Client: My target is a secretion system C-terminal sorting domain-containing protein from Bacteroidota, perhaps just one domain of it. The site I care about is awkward: mostly polar, with Arg67 and Arg90 carrying positive charge, Asp92 carrying negative charge close by, and only a few greasy residues such as Leu44 and Leu93. What should an antibody put against a surface like that?
Target sequence: MKQAIILSFLTLLLYVNVQAQDATNAVKVFPNPATNVVNIIGLLNTSTAQITIRDINGNQVLHHQWRIKNNALNIPISNLKKGIYLISIRSDLQTIQRKFYKQ
Starting antibody Fv, heavy (H:) then light (L:) chain: VH: QVQLVQSGAEVKKPGASVKVSCKASGYTFTERNIHWVRQAPGQGLEWMGRIIPEDGETKYAPRLQDRVTMTRDTSTSTVYMELSSLRSEDTAVYYCASMLPPDDYWGQGTTVTVSS VL: DVVMTQSPLSLPVTLGQPASISCKSSQSLQQSNGNSVLNWFQQRPGQSPRRLIYQVSNRSPGVPDRFSGSGSGTDFTLKISRVEAEDVGVYYCLQASDLTSLFGQGTRLEIK

Here is the predicted structure of the unmutated complex.
Amino acid sequence: MKQAIILSFLTLLLYVNVQAQDATNAVKVFPNPATNVVNIIGLLNTSTAQITIRDINGNQVLHHQWRIKNNALNIPISNLKKGIYLISIRSDLQTIQRKFYKQ
Amino acid sequence: QVQLVQSGAEVKKPGASVKVSCKASGYTFTERNIHWVRQAPGQGLEWMGRIIPEDGETKYAPRLQDRVTMTRDTSTSTVYMELSSLRSEDTAVYYCASMLPPDDYWGQGTTVTVSS
Amino acid sequence: DVVMTQSPLSLPVTLGQPASISCKSSQSLQQSNGNSVLNWFQQRPGQSPRRLIYQVSNRSPGVPDRFSGSGSGTDFTLKISRVEAEDVGVYYCLQASDLTSLFGQGTRLEIK
């Protein structure tokens, strides 16, 4: 049930973002706005990646070292305050930065 | 300031082994992977493998897999590369590199000479 | 086995003129290598390599905008819009993945 809803949102978000022309345009963050979870897809798999979330003041509110599997991450954000955040994902293969809104 | 400092030059005979060290400083050792790249005189770069310092997991170039071993010591922030059964074609400068694109840091290189 | 082939291997260029370096993979980087990514490195005489381009087309910090990367699938290109004397050196493509990495043979850029 929840995976089908997430897949439906993914399909819709990919359709809306079809205009993106960059080689990194496959990396998407959803839902946006997000409430409990932010999902990132299109990532390169790696044994270790550094994941950082910062608020608008530059304060680091999350920092974890994770394995990326299935080209994706699912990050719980229920404890974050409402606002704009920057997520950075770095590995020896890839550097990605994206923003999202927490509702 | 990030530094990678490698052990000194080595001269070896065919059939011997060499172990090159690479000491990292200026960053959290377990946050970045260490790669080894060599360059024979007048030749291009050859990727040898990488090690994940946090758990010691390694991946090696298939051409070298039978002869290369990479290890680390987290207490000294040091990575080691050992190449066994040396041949004259292993004569090269050996580099360690701490890679987190676009931020890369390279050691100064270690010359290994294999001569009969 | 995957092979990364660069052309040309030697590239004499007149100062101020453009230069173009090709890198071809024997297999698509998107198909067989688990999300492989293409990079370009520069090695100036007597120096360690320096990453110029990561993720096909992104310039590393401090790299002049006269350098650009492009490509997809099996075919990738590094372009220098106006070659300067400091650009002398050897240029390498690197295909990287979590499983393995492979350098091209290198392209020696010289001022003629």
């Amino acid at each position: 049930m929840k995976q089908a809803i997430i897949l439906s949102f993914l399909t819709l978000l990919l359709y809306v973002n079809v205009q993106a022309q960059d080689a990194t345009n496959a990396v998407k963050v959803f839902p946006n706005p997000a409430t409990n979870v932010v999902n990132i897809i299109g990532l390169l798999n790696t044994s270790t990646a550094q994941i950082t979330i910062r608020d608008i003041n530059g304060n680091q509110v999350l920092h974890h070292q994770w394995r990326i599997k299935n080209n994706a991450l699912n990050i719980p954000i229920s404890n974050l305050k409402k606002g704009i955040y920057l997520i950075s994902i770095r590995s020896d293969l890839q550097t990605i930065q994206r923003k999202f809104y927490k509702q | 300031q990030v530094q990678l400092v490698q052990s000194g030059a080595e001269v070896k005979k065919p059939g011997a082994s060499v172990k090159v060290s690479c000491k990292a400083s200026g960053y959290t050792f377990t946050e970045r992977n260490i790669h080894w790249v060599r360059q024979a005189p007048g030749q291009g770069l050859e990727w040898m493998g990488r090690i994940i310092p946090e758990d010691g997991e390694t991946k090696y170039a298939p051409r070298l897999q039978d002869r290369v071993t990479m290890t680390r010591d987290t207490s000294t922030s040091t990575v080691y590369m050992e190449l066994s059964s040396l041949r004259s074609e292993d004569t090269a400068v050996y580099y360690c590199a701490s890679m987190l694109p676009p931020d890369d840091y390279w050691g100064q290189g270690t010359t290994v000479t294999v001569s009969s | 086995d995957v092979v990364m082939t660069q052309s040309p291997l030697s590239l004499p260029v007149t100062l101020g003129q453009p230069a173009s370096i090709s890198c071809k993979s024997s297999q698509s980087l998107q198909q067989s290598n688990g999300n492989s990514v293409l990079n370009w490195f520069q090695q100036r005489p007597g120096q360690s390599p320096r990453r110029l381009i990561y993720q096909v087309s992104n310039r590393s910090p401090g790299v002049p905008d006269r350098f650009s990367g492009s490509g997809s699938g099996t075919d990738f290109t590094l372009k220098i819009s106006r070659v300067e004397a400091e650009d002398v050196g050897v240029y390498y493509c690197l295909q990287a993945s979590d499983l393995t990495s492979l350098f091209g043979q290198g392209t020696r850029l010289e001022i003629k």

Consultant: It needs opposite charges where the target is charged, and shape and grease where it is not. The starting design sets H:Glu57 against Arg67, H:Asp103 against Arg90, and H:Asn33 and H:His35 against Asp92. Positions are counted straight along each chain. Structures and binding effects alike are computed, the latter from a model's own rating of the interface, and nothing is measured. Whether any of these designs really binds is unknown.

Client: Begin with CDR-H1. What does H:Asn33 to Lys do?

Consultant: Predicted binding is unchanged, so the starting design stays the running best. Asn33 hydrogen-bonds to the target's Asp92 and lies against it. Lys33 forms a salt bridge with Asp92 instead, and adds a hydrogen bond to Thr46 and contact with Thr48. The new charge pairing suits Asp92, but presumably only replaces what asparagine already supplies.

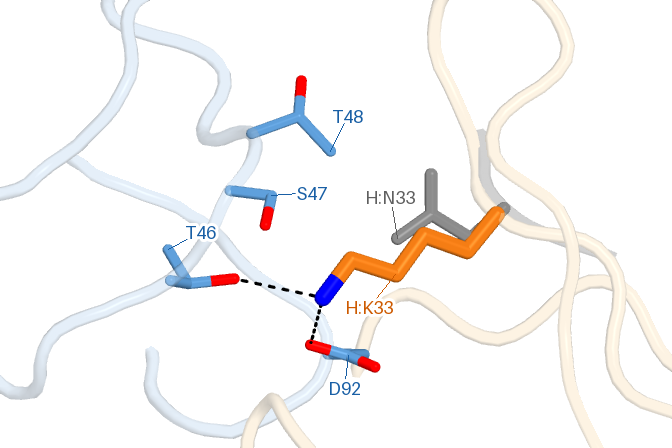
H:Asn33 to Lys, with the old side chain in gray, the new one in orange and the target's Thr46, Ser47, Thr48 and Asp92 in blue. Each close-up shows one of several predicted models, with close polar atoms joined by dashes; the text follows the consensus of the predictions, so the two can differ.

Client: Next, CDR-H3. How about H:Leu100 to Lys?

Consultant: The modelled interaction gets far weaker, and the change is dropped. Leu100 rests on the target's Arg90 and Ser91, while its backbone hydrogen-bonds to Arg90. Lys100 cannot be placed reliably, so its own contacts are unknown. A likely reason is repulsion, since lysine brings positive charge to the neighbourhood of Arg90.

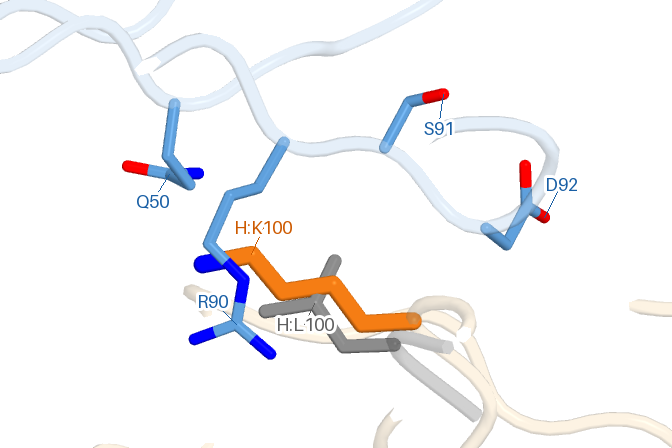
H:Leu100 to Lys, laid onto the earlier design's pose, with the target's Gln50, Arg90, Ser91 and Asp92.

Client: And the same position with an aromatic ring, H:Leu100 to Phe?

Consultant: This design is predicted to bind far more tightly, and becomes the running best. Phe100 keeps the backbone hydrogen bond to Arg90 and the contact with Arg90 and Ser91, and also reaches Gln50. The backbone of H:Pro101 gains a hydrogen bond to Arg90. The larger, uncharged side chain probably covers more of this patch than leucine does.

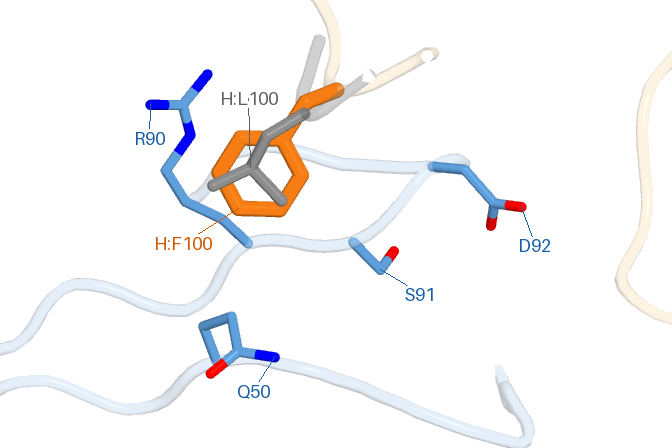
H:Leu100 to Phe, with the target's Gln50, Arg90, Ser91 and Asp92.

Client: Turning to CDR-L1, what if L:Gly34 to Ser and L:Asn35 to Thr go in together?

Consultant: A predicted loss, so the running best stands. Position 34 has no steady contact with the target before or after. Asn35 rests on the target's Leu44 and Asn45 and hydrogen-bonds to Asn71 and the backbone of Asn45; Thr35 makes only marginal contact with all three. Threonine is shorter and lacks the amide, which may be why those bonds go, though the two changes are not separated.

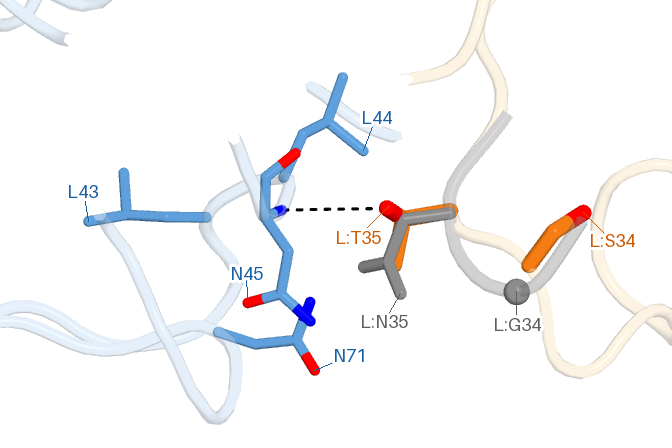
L:Gly34 to Ser and L:Asn35 to Thr, with the target's Leu43, Leu44, Asn45 and Asn71.

Client: Now a group: H:Glu54 to Lys in CDR-H2, H:Phe100 to Met and H:Pro101 to Leu in CDR-H3, and L:Asp98 to Glu in CDR-L3?

Consultant: Predicted binding is improved, and all four changes carry forward in the new running best. Met100 keeps every contact of Phe100. Leu101 rests on Asp92, Leu93, Gln94 and Thr95, where Pro101 touches only Asp92, and its backbone bonds to Ser91 as well as Arg90, though no longer to Thr95. Glu98 gives up Asp98's hydrogen bonds to Thr46 and Ser47 for a salt bridge with Arg67. Lys54 loses Glu54's hydrogen bond to Gln65. The wider reach of leucine may help, but the gain belongs to the group.

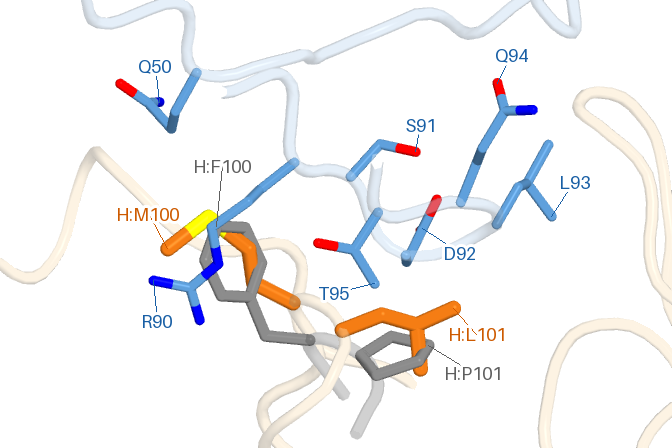
H:Phe100 to Met and H:Pro101 to Leu, with the target's Gln50, Arg90, Ser91, Asp92, Leu93, Gln94 and Thr95.

Client: Another group, on the heavy chain: H:Arg32 to Phe and H:Asn33 to Ser in CDR-H1, H:Lys54 to Leu in CDR-H2, and H:Met99 to Tyr in CDR-H3?

Consultant: The modelled interaction gets weaker, and none of these is kept. Phe32 now rests on Gln50, and the positive charge of Arg32 near Arg90 is gone. Tyr99 lies against Asp92, while Ser33 keeps only the hydrogen bond there. Position 54 stays marginal to Gln65. Meanwhile H:Met100 loses its contact with Gln50, Arg90 and Ser91. That displacement could account for the loss, but not which change causes it.

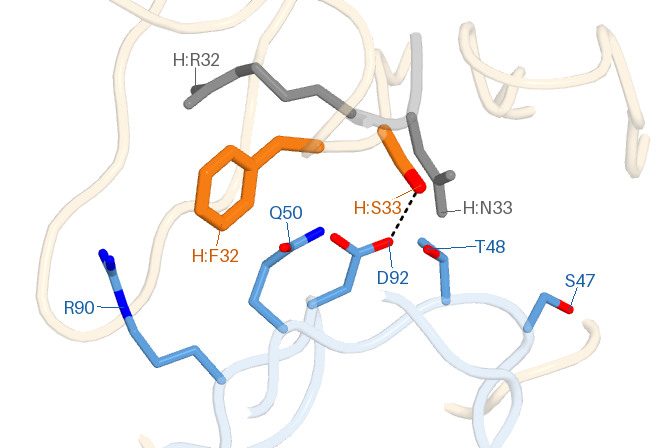
H:Arg32 to Phe and H:Asn33 to Ser, with the target's Ser47, Thr48, Gln50, Arg90 and Asp92.

Client: What about H:Asn33 to Ser again, this time with H:Ile52 to Gly in CDR-H2, and H:Met99 to Leu and H:Leu101 to Asn in CDR-H3?

Consultant: This version is predicted to bind much more weakly, so the running best holds. Ser33 keeps Asn33's contacts with Asp92, and Leu99 gains contact there. Gly52 is left with a marginal touch on Ser47. Asn101 retains its backbone bonds and adds one to Thr95, but no longer rests on Asp92 or Thr95. Swapping leucine's grease for a polar amide may cost contact, though the group hides each share.

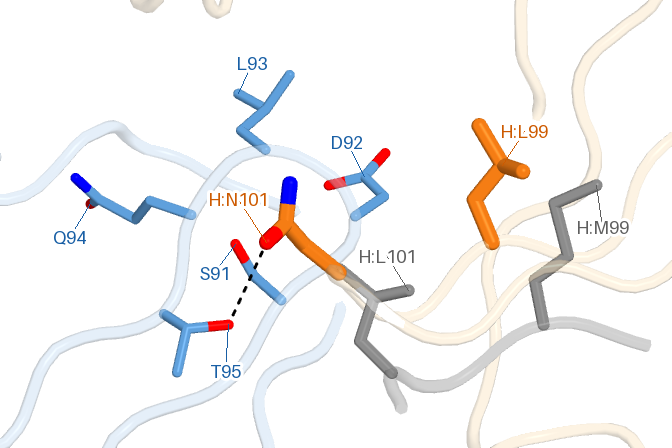
H:Met99 to Leu and H:Leu101 to Asn, with the target's Ser91, Asp92, Leu93, Gln94 and Thr95.

Client: Then H:Arg50 to Lys and H:Ile52 to Glu in CDR-H2, with H:Leu101 to Trp and H:Pro102 to Arg in CDR-H3?

Consultant: A large predicted loss, and the group is set aside. In the running best, Arg50 hydrogen-bonds to Ser47, Ile52 sits at the edge of Ser47 and Thr48, Leu101 spans Asp92 to Thr95, and Pro102 rests on Thr95. None of the four replacements can be placed with confidence, so the contacts cannot say which one does the damage.

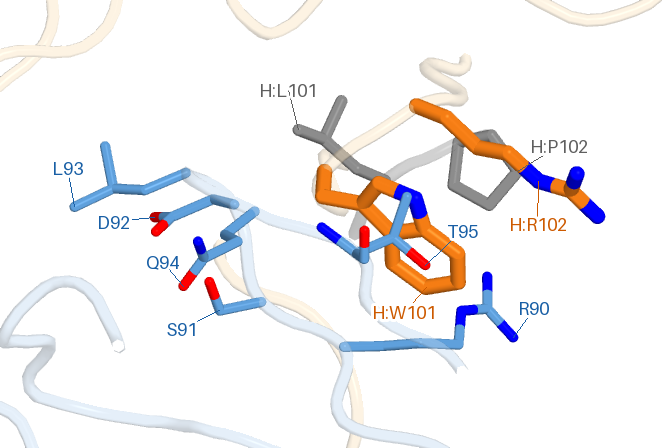
H:Leu101 to Trp and H:Pro102 to Arg, laid onto the earlier design's pose, with the target's Arg90, Ser91, Asp92, Leu93, Gln94 and Thr95.

Client: Back to CDR-L1, with a single change: L:Ser32 to Tyr?

Consultant: Predicted binding is reduced, and serine stays. Neither residue has a steady contact with the target. The one recorded difference is at L:Glu98, which no longer rests on Asn45. Tyrosine's bulk might disturb the loops around it, but the contacts do not establish that.

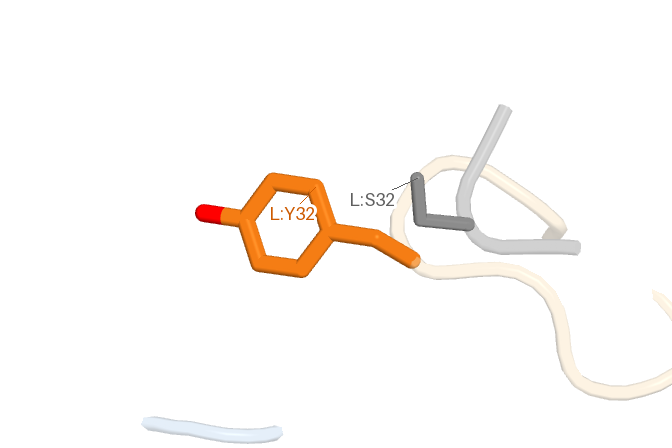
L:Ser32 to Tyr, with no target residue close enough to be drawn.

Client: Consider H:Thr30 to Ser in CDR-H1 with H:Met100 to Gln in CDR-H3?

Consultant: The pair is predicted to bind more weakly, and the running best is unchanged. Gln100 keeps the backbone bond to Arg90 and adds a side-chain hydrogen bond to it, but loses contact with Ser91. Ser30 remains marginal. Elsewhere, H:Asn33 no longer rests on Asp92, nor L:Val37 on Leu44. A polar side chain may be a poor trade for methionine's grease here, even with the extra bond, though Ser30 is not ruled out.

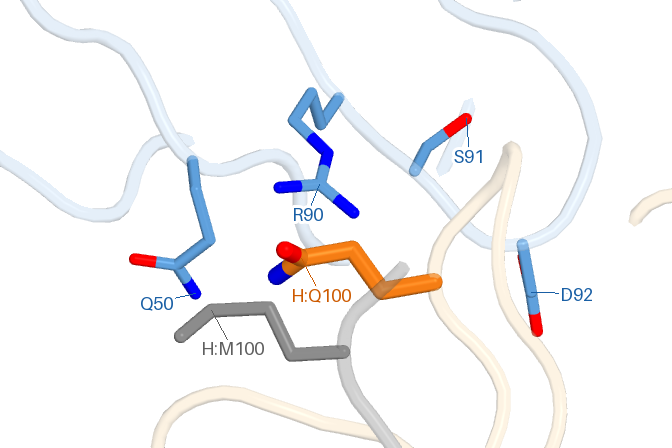
H:Met100 to Gln, with the target's Gln50, Arg90, Ser91 and Asp92.

Client: In CDR-L3, what does L:Ser97 to Phe do?

Consultant: It makes the modelled interaction far weaker, so serine remains. Ser97 only grazes the target's Leu93, and Phe97 has no steady contact at all. The whole antibody settles differently on the target, and L:Glu98 loses its contact with Asn45 and Thr46. The ring is probably too large for this spot.

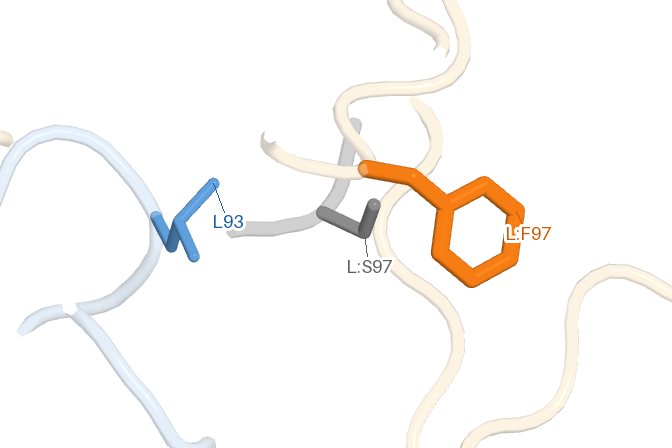
L:Ser97 to Phe, with the target's Leu93.

Client: Now H:Met100 to Leu and H:Leu101 to Pro in CDR-H3, with L:Gln31 to Leu in CDR-L1 and L:Glu98 to Asp in CDR-L3?

Consultant: A predicted loss again, and nothing carries forward. Leu100 no longer reaches Gln50. Pro101 keeps Asp92 but gives up Leu93, Gln94 and Thr95. Asp98 recovers hydrogen bonds to Thr46 and Ser47 but loses the salt bridge with Arg67. Position 31 has no steady contact either way. Reduced hydrophobic coverage in CDR-H3 is a plausible cause, not an isolated one.

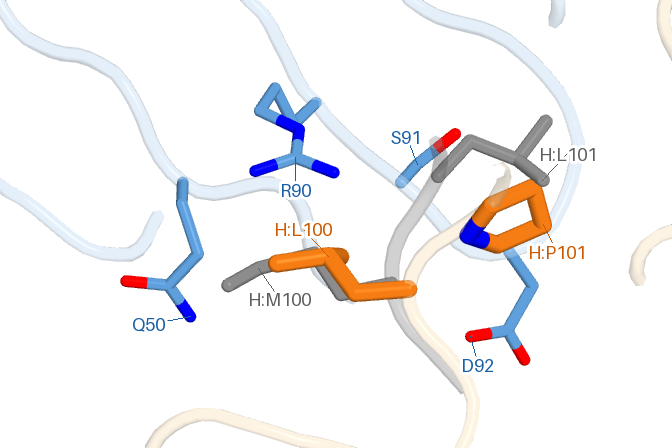
H:Met100 to Leu and H:Leu101 to Pro, with the target's Gln50, Arg90, Ser91 and Asp92.

Client: Does H:Ile52 to Thr in CDR-H2, paired with L:Gln30 to Leu in CDR-L1, change anything?

Consultant: Yes, the predicted interaction is stronger, and both changes enter the running best. Ile52 has only marginal contact with Ser47 and Thr48; Thr52 rests on both and hydrogen-bonds to Ser47. H:Asn33 also gains a hydrogen bond to Ser47. Position 30 has no steady contact before or after. Threonine's hydroxyl suits this polar loop, which probably helps, though the pair is never split.

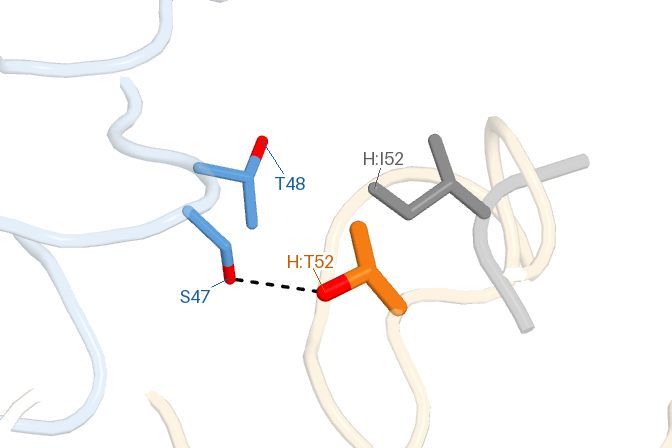
H:Ile52 to Thr, with the target's Ser47 and Thr48.

Client: What if H:Asp55, also in CDR-H2, becomes Asn?

Consultant: Predicted binding holds level, so aspartate stays. Both residues make only marginal contact with Arg67. Removing the negative charge apparently matters little at that distance from a firm contact.

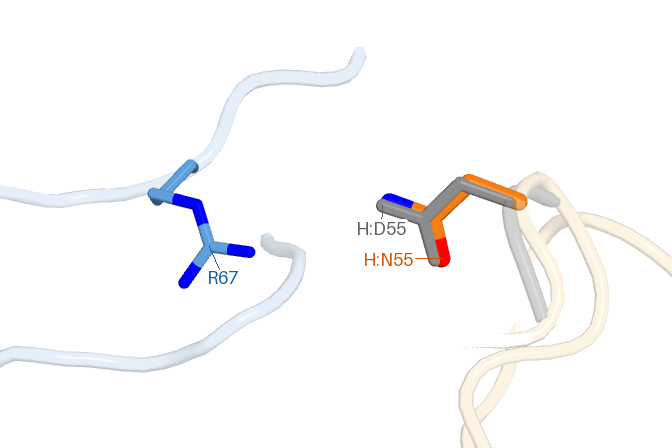
H:Asp55 to Asn, with the target's Arg67.

Client: And L:Ser28 to Tyr, in CDR-L1?

Consultant: No predicted change here either, and the running best stays as it is. Ser28 has no steady contact; Tyr28 just grazes Ala20 and Gln21. L:Asn35 loses its bonds to Asn45 and Asn71, which might be expected to hurt. The contacts do not explain why the result stays level.

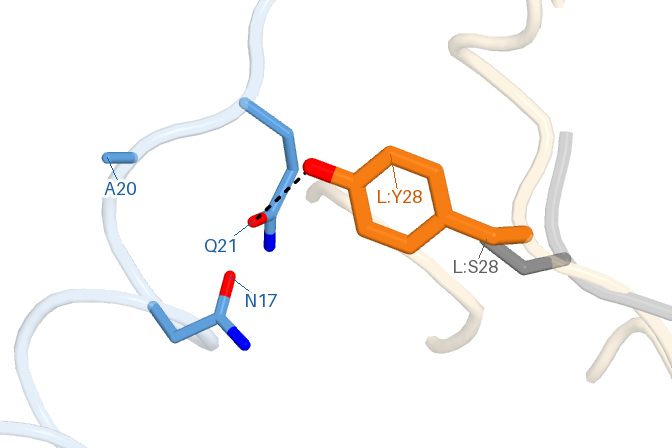
L:Ser28 to Tyr, with the target's Asn17, Ala20 and Gln21.

Client: Try H:Asn33 to Phe in CDR-H1 with L:Ser97 to Tyr in CDR-L3?

Consultant: Together they are predicted to bind far more weakly, and neither is kept. Phe33 rests on Thr48, Ser91 and Asp92 but loses Asn33's hydrogen bonds to Ser47 and Asp92. Tyr97 still only grazes Leu93. The antibody sits differently, and H:Glu31 and H:Met100 lose Gln50. Phenylalanine cannot replace asparagine's polar bonds, which may contribute, but Tyr97 is equally suspect.

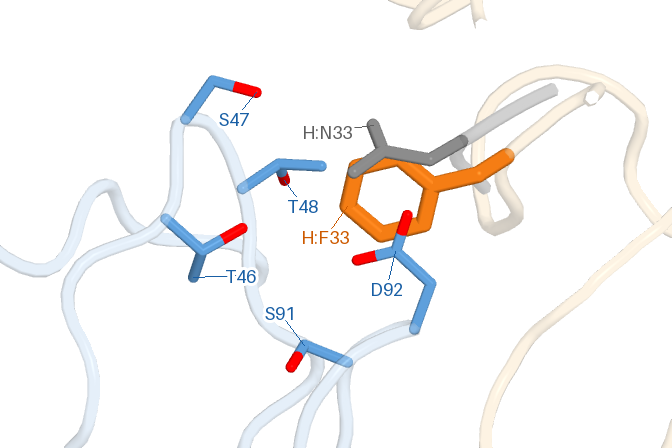
H:Asn33 to Phe, with the target's Thr46, Ser47, Thr48, Ser91 and Asp92.

Client: And H:Arg50 to Val and H:Glu57 to Lys in CDR-H2, H:Leu101 to Met in CDR-H3, and L:Val56 to Met in CDR-L2?

Consultant: The modelled interaction becomes much weaker, and the running best survives. Val50 loses Arg50's hydrogen bond to Ser47. Lys57 loses the salt bridge with Arg67, and now carries the same charge as that arginine, a likely penalty. Met101 keeps its backbone bonds but not its contact with Asp92 and Thr95. Met56 gains contact with Gln21. The shares cannot be divided.

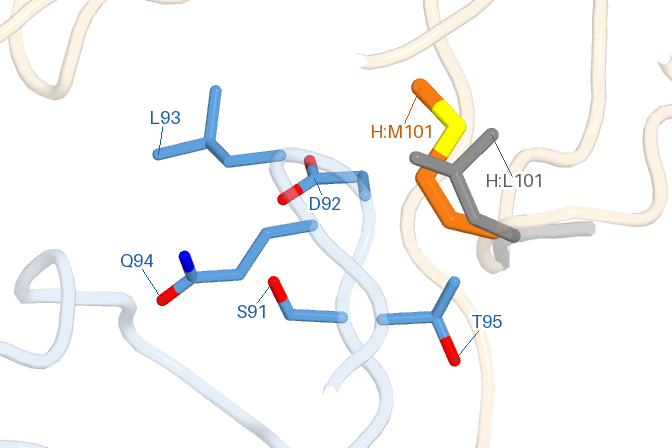
H:Leu101 to Met, with the target's Ser91, Asp92, Leu93, Gln94 and Thr95.

Client: So which design stands as the overall best?

Consultant: The one from the round with H:Ile52 to Thr and L:Gln30 to Leu. It is predicted to bind far more tightly than the start, from which it also differs by H:Glu54 to Lys, H:Leu100 to Met, H:Pro101 to Leu and L:Asp98 to Glu.
Final design, heavy then light chain: VH: QVQLVQSGAEVKKPGASVKVSCKASGYTFTERNIHWVRQAPGQGLEWMGRITPKDGETKYAPRLQDRVTMTRDTSTSTVYMELSSLRSEDTAVYYCASMMLPDDYWGQGTTVTVSS VL: DVVMTQSPLSLPVTLGQPASISCKSSQSLLQSNGNSVLNWFQQRPGQSPRRLIYQVSNRSPGVPDRFSGSGSGTDFTLKISRVEAEDVGVYYCLQASELTSLFGQGTRLEIK

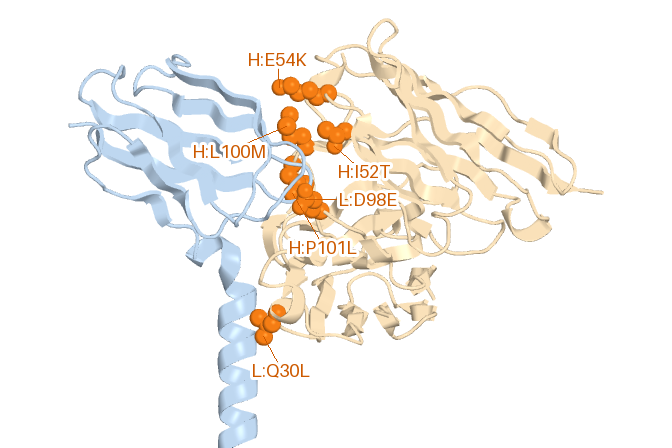
The whole final complex, with the target in pale blue, the binder in pale orange and the side chains that differ from the start as orange spheres.

Client: What, then, does this target want from a binder?

Consultant: The predictions favor a heavy-chain centre with charged and polar support around it. At H:100 they favor a sizeable nonpolar side chain beside Arg90, Ser91 and Gln50: phenylalanine alone brings a large gain over leucine, and methionine sits in the final design. Lysine there is the clearest thing to avoid. At H:101, leucine covers Asp92 to Thr95; proline, asparagine, tryptophan and methionine appear only in weaker groups, so that preference is suggestive.

For charge, they favor keeping H:Glu57 and L:Glu98 on Arg67, and H:Asp103 on Arg90, though position 103 is never varied. Lysine at H:57 appears only in a much weaker group.

Around Ser47 and Asp92, polar side chains fit: H:Arg50, H:Thr52 and H:Asn33. Lysine at H:33 is tolerated in the starting design, while serine and phenylalanine occur only in losing groups. On the light chain, L:Asn35 looks worth keeping, with doubt, because its bonds vanish once at no predicted cost. L:97 should stay small, since phenylalanine alone is badly predicted, and L:Ser32 is better left alone than made tyrosine. H:55 and L:28 tolerate the single changes tried, so they offer little leverage.